# Reading an antibody interface, side chain by side chain

The target is a polymerase beta nucleotidyltransferase domain-containing protein from Chloroflexota: MPFRFILTPMNQQRHAQLKKALDQIFHVLITQYQPEKIILFGSMATGNVTEWSDLDLVIIKETSLPFLQRLKQIALLCLAPVSVNYFIYTPQEFEQMVAERHHFICNEVLAKGKVLYERQPAPAVA

The starting binder is an antibody Fv, with heavy-chain and light-chain variable domains: VH: QVQLVQSGAEVKKPGASVKVSCKAFGYTFTRYFIHWVRQAPGQGLEWVGWIVPLVGYENYAQKFQGRVTMTRDTSISTAYMELSRLRSDDTAVYYCARLATSRAAFDIWGQGTMVTVSS VL: DIQMTQSPSSVSASVGDRVTIACRASESINNFLNWYQQRPGKAPQLLIYAASKLHSGVPSRFSGSGSGTDFTLTINSLQPEDFATYYCQQWLDLPLTFGGGTKLEIK

The predicted pose of the binder on its target:
Amino acid sequence: MPFRFILTPMNQQRHAQLKKALDQIFHVLITQYQPEKIILFGSMATGNVTEWSDLDLVIIKETSLPFLQRLKQIALLCLAPVSVNYFIYTPQEFEQMVAERHHFICNEVLAKGKVLYERQPAPAVA
Amino acid sequence: QVQLVQSGAEVKKPGASVKVSCKAFGYTFTRYFIHWVRQAPGQGLEWVGWIVPLVGYENYAQKFQGRVTMTRDTSISTAYMELSRLRSDDTAVYYCARLATSRAAFDIWGQGTMVTVSS
Amino acid sequence: DIQMTQSPSSVSASVGDRVTIACRASESINNFLNWYQQRPGKAPQLLIYAASKLHSGVPSRFSGSGSGTDFTLTINSLQPEDFATYYCQQWLDLPLTFGGGTKLEIK
């Protein structure tokens, strides 16, 4: 990125710590969980990182598991030295919350978030 | 067929920069990640970093942080790696490789680009 | 960082021999291990992924085994085209790391 928000030295250290954790979590998700989409939101997406900031991730995944079981699955899969807030939705659940104009989804995730990964559909059969 | 084709060999002086290109053929460029791996003469393989072509998300090995930049141009299916402030120990063949995410393995490699750094 | 140690560093063998190459991880990597073959002057090529799964088009004389920290690549009935350097690679953690390589020379 050619431009960054100007942060205090302590906030710059936290930003670097969160980025390192994000990279590792992303790697594990892509290779072992294989979600449909990953969206970063919160302070890491906006750049307003403080020493108290956490990672905030929305993960879109086809699954039949209930929400709390998805969290357990992710907790066992991803280990990080920072606090991470995971929100794991199916594509249908996410689309429904967008259609209902759910405040959290529209204002924090979609408006201020950054898509880190999105599975591309398979090419059409010729 | 499916292949990655890299730019030609480069000879550089210490302190210069080099930018290596990697063009994808025969597959949808944005469906796969591109990693960069280098190999000094007579030595083993060393991972440099990755880029997610669809969105431009990158990650670099700590050793290269601050000297390497990975970019892409999706309109021409091409990934790039730029390494700055070159030193003699950056002399190596630089490979791009496609990550087969379902296998977690590099299934397609470019032919390599020799970068020689000499005074 | 996860260190990958290969042994032997080189081996000489005859056509038809059975050759085994070892790879050890500094911590458990489950089955997140790949093997690559690199012929002189060429790019590496994927042989084995997930410790034991043969990549498409790779001859059946190649096999991989192991899990956790100890892994082996076996070549049954060595052929002249198998002289190359072989690398193991872990995918569990960043940074991604390779073994130092095993050079196979044909007598």
């Amino acid at each position: 990125m050619p431009f960054r928000f100007i942060l205090t030295p302590m906030n710059q250290q936290r930003h670097a710590q969160l980025k390192k954790a994000l990279d590792q979590i992303f790697h594990v998700l892509i290779t072992q969980y294989q979600p449909e989409k990953i969206i970063l939101f919160g302070s890491m997406a906006t750049g307003n990182v403080t020493e108290w900031s956490d990672l905030d991730l929305v993960i879109i995944k086809e699954t039949s598991l209930p929400f709390l079981q998805r969290l357990k699955q992710i907790a066992l899969l991803c280990l990080a030295p920072v606090s991470v807030n995971y929100f794991i939705y199916t594509p249908q659940e996410f689309e429904q919350m967008v259609a209902e104009r759910h405040h959290f989804i529209c204002n924090e995730v979609l408006a201020k978030g950054k898509v880190l990964y999105e599975r591309q559909p398979a090419p059409a059969v010729a | 067929q499916v292949q990655l084709v890299q730019s030609g060999a480069e000879v550089k002086k210490p302190g210069a920069s080099v930018k290596v290109s990697c063009k994808a053929f025969g597959y949808t460029f944005t469906r796969y990640f591109i990693h960069w791996v280098r190999q000094a003469p007579g030595q083993g393989l060393e991972w440099v970093g990755w880029i997610v072509p669809l969105v431009g998300y990158e990650n670099y090995a700590q050793k290269f942080q601050g000297r390497v930049t990975m970019t892409r141009d999706t309109s021409i299916s091409t990934a790039y790696m730029e390494l700055s402030r070159l030193r003699s120990d950056d002399t190596a063949v630089y490979y791009c490789a496609r990550l087969a995410t379902s296998r977690a393995a590099f299934d397609i490699w470019g032919q390599g680009t020799m970068v020689t750094v000499s005074s | 960082d996860i260190q990958m140690t290969q042994s032997p560093s080189s081996v000489s063998a005859s056509v038809g021999d059975r050759v085994t190459i070892a790879c050890r991880a500094s911590e458990s990597i489950n089955n997140f291990l790949n093997w690559y073959q690199q012929r002189p002057g060429k790019a590496p090529q994927l042989l084995i992924y997930a410790a034991s799964k043969l990549h498409s088009g790779v001859p059946s004389r190649f096999s991989g085994s192991g899990s956790g920290t100890d892994f082996t690549l076996t070549i049954n009935s060595l052929q002249p085209e198998d002289f190359a350097t072989y690398y193991c690679q872990q995918w569990l953690d960043l940074p991604l790391t390779f073994g130092g390589g095993t050079k196979l020379e044909i007598k």

The site spans a helical stretch of the target from K19 to Q32, nearby Q34, and a strand and loop from V115 to P123. Numbering is sequential along each chain, with no antibody scheme applied. All structures and outcomes here are computed predictions, and no binding has been measured. Each variant is compared with the parent sequence, meaning the best design so far.

## CDR-H3 at the rim

Which way does heavy-chain S102E move predicted binding? It improves. The serine only grazes target Q34, while the glutamate lightly touches both Q34 and R119. A negative charge near that arginine may help, though such faint contacts leave the reason uncertain. S102E joins the parent sequence.

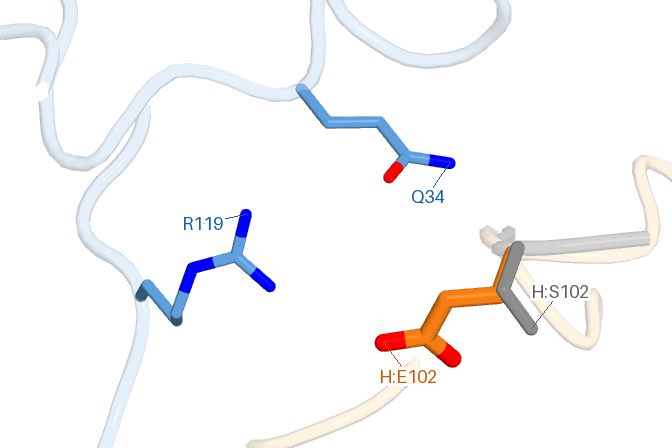
Heavy-chain S102E, with the old side chain gray, the new one orange, and target Q34 and R119 blue. Only one of the repeated predictions is pictured each time, with dashes for its possible hydrogen bonds; only those that persist from model to model count as bonds in the text.

## The helix face and the Q120 loop

Would heavy-chain Y57I with light-chain W91N be an upgrade? No, it is a large predicted downgrade. In the parent, the tyrosine hydrogen-bonds to target D23 and rests against F26 and L116, while the tryptophan lies against target H27 and T31. The variant cannot be placed reliably, perhaps because the smaller side chains leave both surfaces uncovered.

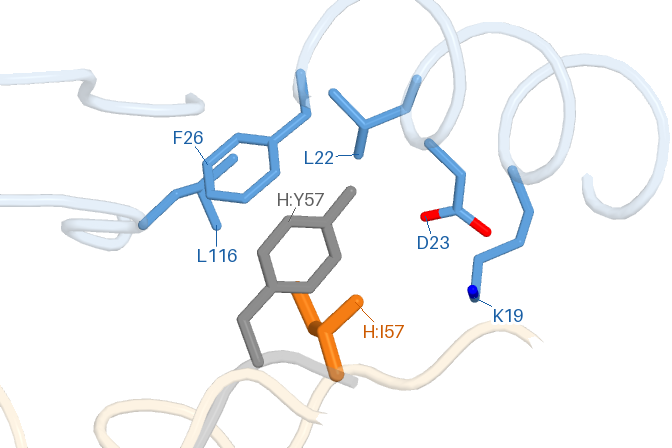
Heavy-chain Y57I near target D23, F26 and L116.

Do heavy-chain T30S and N59Y tighten or loosen the modelled complex? They loosen it greatly. The threonine's hydrogen bond to target Q120 fades to a glancing contact with serine, while the tyrosine sits against target D23 as the asparagine does. The lost bond, the added bulk or both could be responsible.

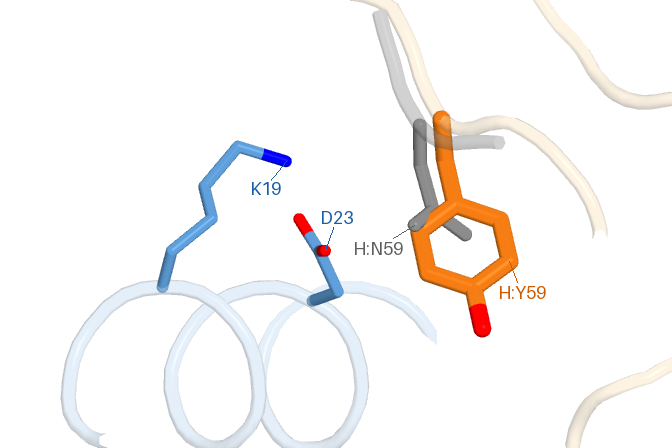
Heavy-chain N59Y beside target K19 and D23.

Would you expect heavy-chain Y57R and E102L to help the binder engage? No, they are predicted to hinder it severely, and no dependable binding arrangement emerges. Arginine may be a poor replacement for a ring lying on target F26 and L116, and leucine removes the negative charge near target R119.

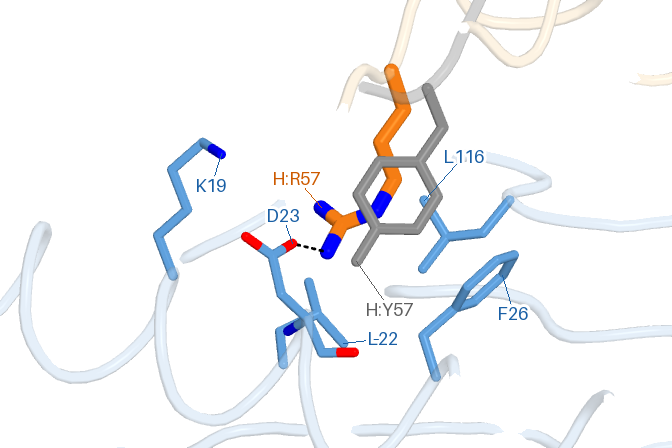
Heavy-chain Y57R with target D23, F26 and L116.

Which is predicted to bind more strongly, the parent sequence or a variant with heavy-chain Y57Q and light-chain L94I? The parent, by far. Glutamine gives up the aromatic ring, and isoleucine changes the branching of a side chain that fits against target D23 and H27. Either could disturb the fit, but the variant's placement is too uncertain to tell.

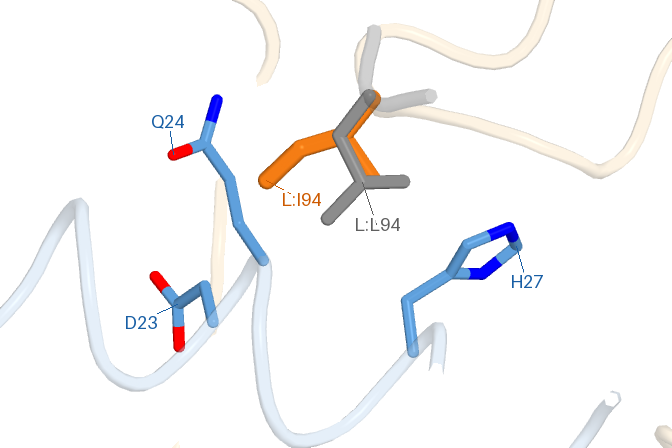
Light-chain L94I alongside target D23, Q24 and H27.

Are light-chain D93N and L94H enhancing, neutral or detrimental for computed affinity? Strongly detrimental. Both parent residues hydrogen-bond to target Q24, the leucine through its backbone, and the variant has no trustworthy docked position. Histidine retains that backbone, so its polar ring or the loss of the neighbouring charge may be the problem.

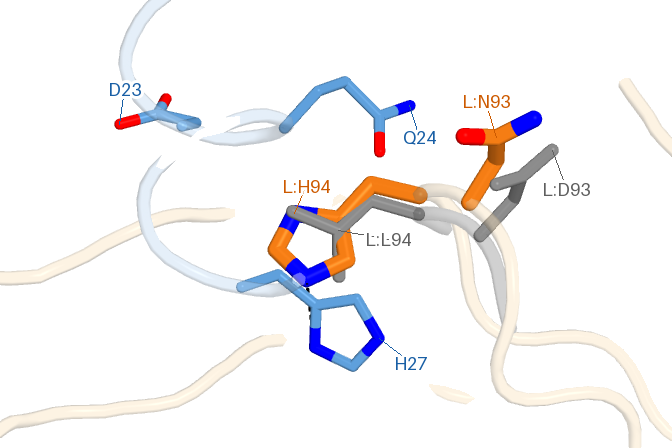
Light-chain L94H and D93N near target D23, Q24 and H27.

In which direction do heavy-chain T30V and light-chain L96F shift predicted binding? It deteriorates. Phenylalanine makes fuller contact with target H27 than leucine does, but valine lacks the hydroxyl that bonds to target Q120. Nearby, heavy-chain R31 gains contact with target A122 and loses its hydrogen bond to the P121 backbone. The added packing apparently fails to make up for the lost bonds.

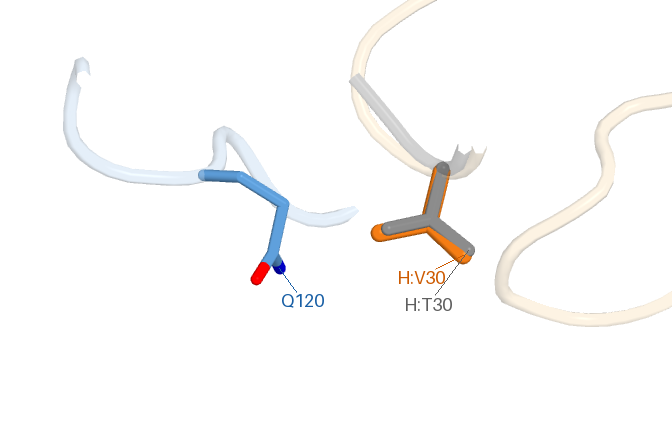
Heavy-chain T30V next to target Q120.

## CDR-H2 between helix and strand

Suppose heavy-chain W50R and L99T are swapped in: is that an upgrade? Yes, a large one in the prediction. The tryptophan lies against target F26 and H27, whereas arginine keeps the F26 contact and hydrogen-bonds to H27. Neither residue at heavy-chain 99 touches the target consistently.

Elsewhere, heavy-chain Y57 gains contact with target L22, and heavy-chain N59 gains a hydrogen bond to target D23. Heavy-chain T101 trades target I30 for Y117, and heavy-chain A104 leaves target T31. Arginine's long stem and polar tip plausibly suit this mixed surface, though L99T could contribute by reshaping CDR-H3. Both substitutions carry forward.

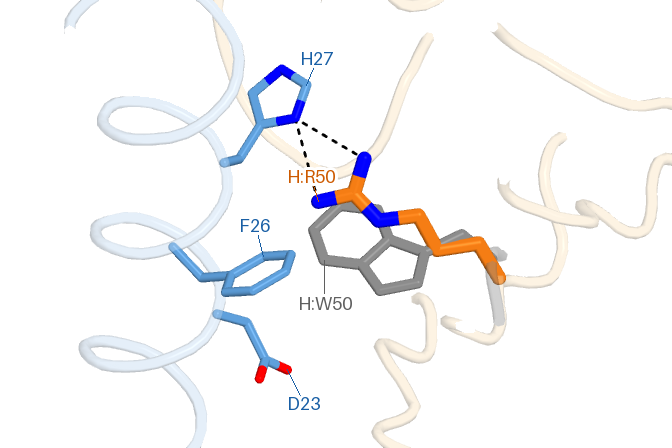
Heavy-chain W50R with target D23, F26 and H27.

In the model, do heavy-chain L54Q and light-chain D93S tighten or loosen the complex? They tighten it. Glutamine preserves the leucine's contact with target Q120, adds contact with E118, and hydrogen-bonds to the E118 backbone, which a leucine side chain cannot do. Light-chain 93 only skims target Q24 and H27, before and after. The new bond is the likelier explanation, although neither substitution is tested alone. Both enter the parent sequence.

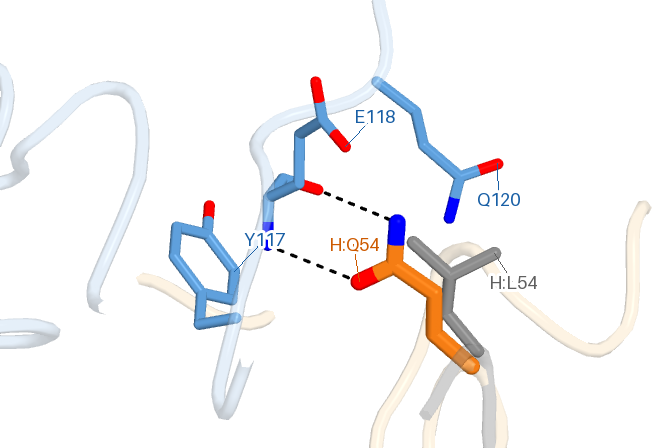
Heavy-chain L54Q beside target Y117, E118 and Q120.

Should heavy-chain R31L and Y57F help engagement? No, they are expected to hinder it badly, and the model finds no convincing placement. Leucine cannot reproduce the arginine's hydrogen bonds to the backbone of target Q120 and P121. Phenylalanine keeps a ring but lacks the hydroxyl that bonds to target D23. Either polar loss could matter.

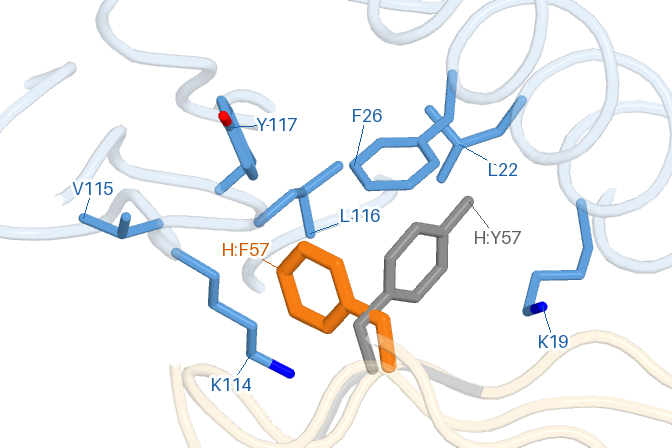
Heavy-chain Y57F laid onto the earlier design's pose, near target L22, F26 and L116.

How does a variant with heavy-chain V52F and Y57S rank against the parent sequence? The parent is predicted to bind far more strongly. Both original residues touch target F26. Phenylalanine may crowd that spot while serine leaves a gap beside it, but there is no reliable structure of the variant complex to confirm this.

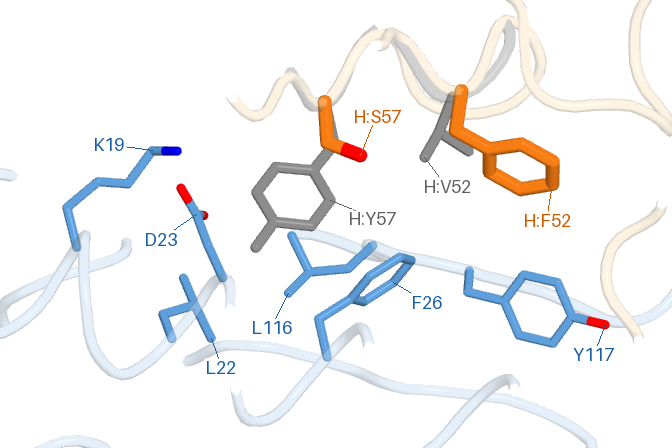
Heavy-chain Y57S and V52F laid onto the earlier design's pose, with target D23, F26, L116 and Y117.

## CDR-L3 and the heavy-chain loops

Is light-chain L92F enhancing, neutral or detrimental for predicted affinity? Essentially neutral. Leucine and phenylalanine both just brush target H27 and Q32, so the ring seems to find little extra surface. The parent sequence stays.

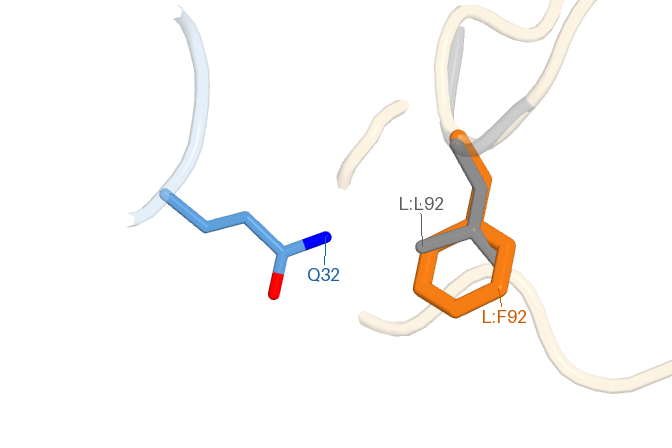
Light-chain L92F near target Q32.

Which way does predicted binding move with heavy-chain R31Q and light-chain S93L? It stays about level. Glutamine retains contact with target Q120 and the bond to the P121 backbone, but loses the Q120 backbone bond and the packing against A122 and P123. Leucine settles against target Q24, which serine hardly reaches. The effects may cancel or may each be small, and neither substitution is kept.

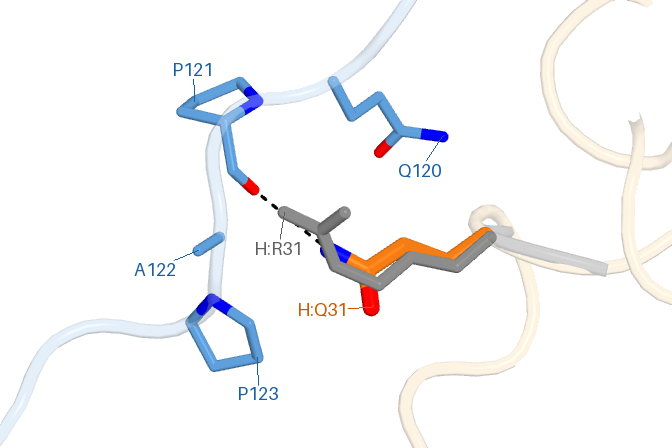
Heavy-chain R31Q along target Q120, P121, A122 and P123.

Would swapping in heavy-chain Y57W and E102R be an upgrade? No, the model predicts a steep downgrade. The binder docks differently, with tryptophan against target Q24, I25, V28 and C78 to A80, away from the tyrosine's partners. Arginine only grazes target Q34, where the glutamate now rests. The larger ring may not fit the original site, and the charge reversal could also contribute.

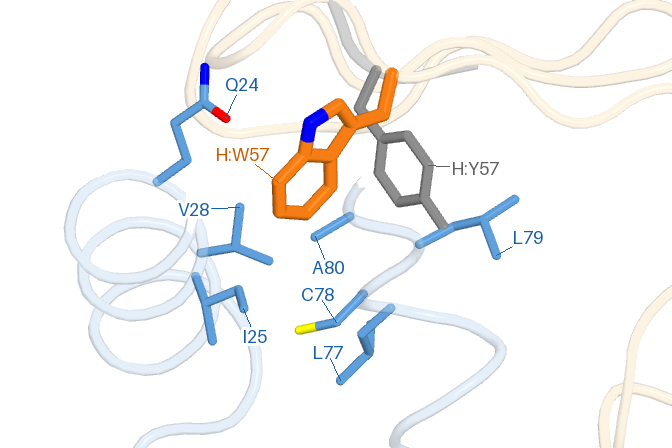
Heavy-chain Y57W, with the old binder laid onto the new pose, near target Q24, I25, V28 and L79.

## What the target asks of a binder

The best design carries heavy-chain W50R, L54Q, L99T and S102E plus light-chain D93S. Its interface is confidently modelled, and it is predicted to bind far better than the start.

Its sequence is: VH: QVQLVQSGAEVKKPGASVKVSCKAFGYTFTRYFIHWVRQAPGQGLEWVGRIVPQVGYENYAQKFQGRVTMTRDTSISTAYMELSRLRSDDTAVYYCARTATERAAFDIWGQGTMVTVSS VL: DIQMTQSPSSVSASVGDRVTIACRASESINNFLNWYQQRPGKAPQLLIYAASKLHSGVPSRFSGSGSGTDFTLTINSLQPEDFATYYCQQWLSLPLTFGGGTKLEIK

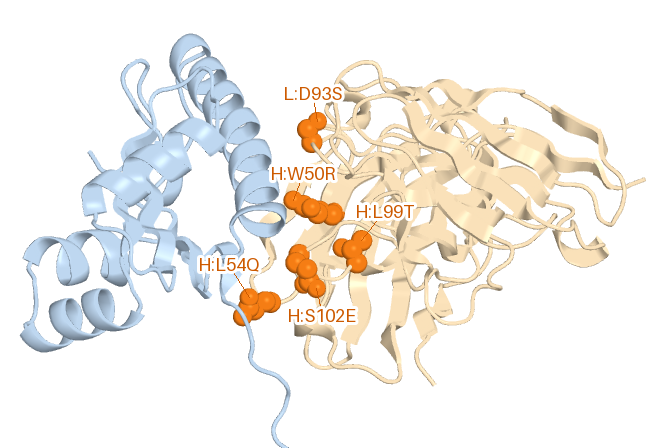
The final complex, with the target pale blue, the binder pale orange, and side chains that differ from the start as orange spheres.

The predictions favor a hydrophobic core edged with hydrogen bonds. Heavy-chain F33, V52, V55 and Y57 cover the patch around target F26, L116 and Y117. Tyrosine at heavy-chain 57 offers both a ring and a hydroxyl for target D23. Every variant replacing it fares far worse, although each also carries another substitution.

Around that core, the favored heavy chain has arginine at 50 for target H27, accompanied by threonine at 99. It also places glutamine at 54 for the target E118 backbone, threonine at 30 for Q120, a hydrogen-bond donor at 31 for the P121 backbone, and glutamate at 102 near Q34. Heavy-chain E58 forms a salt bridge with target K19, and heavy-chain N59 bonds to target D23. Light-chain W91 and L94 supply aromatic and aliphatic packing along the helix, while light-chain 92 and 93 appear more tolerant.

The predictions argue against disturbing those packing residues, trading away the hydrogen bonds at heavy-chain 30 and 57, or counting on extra bulk alone to improve the fit.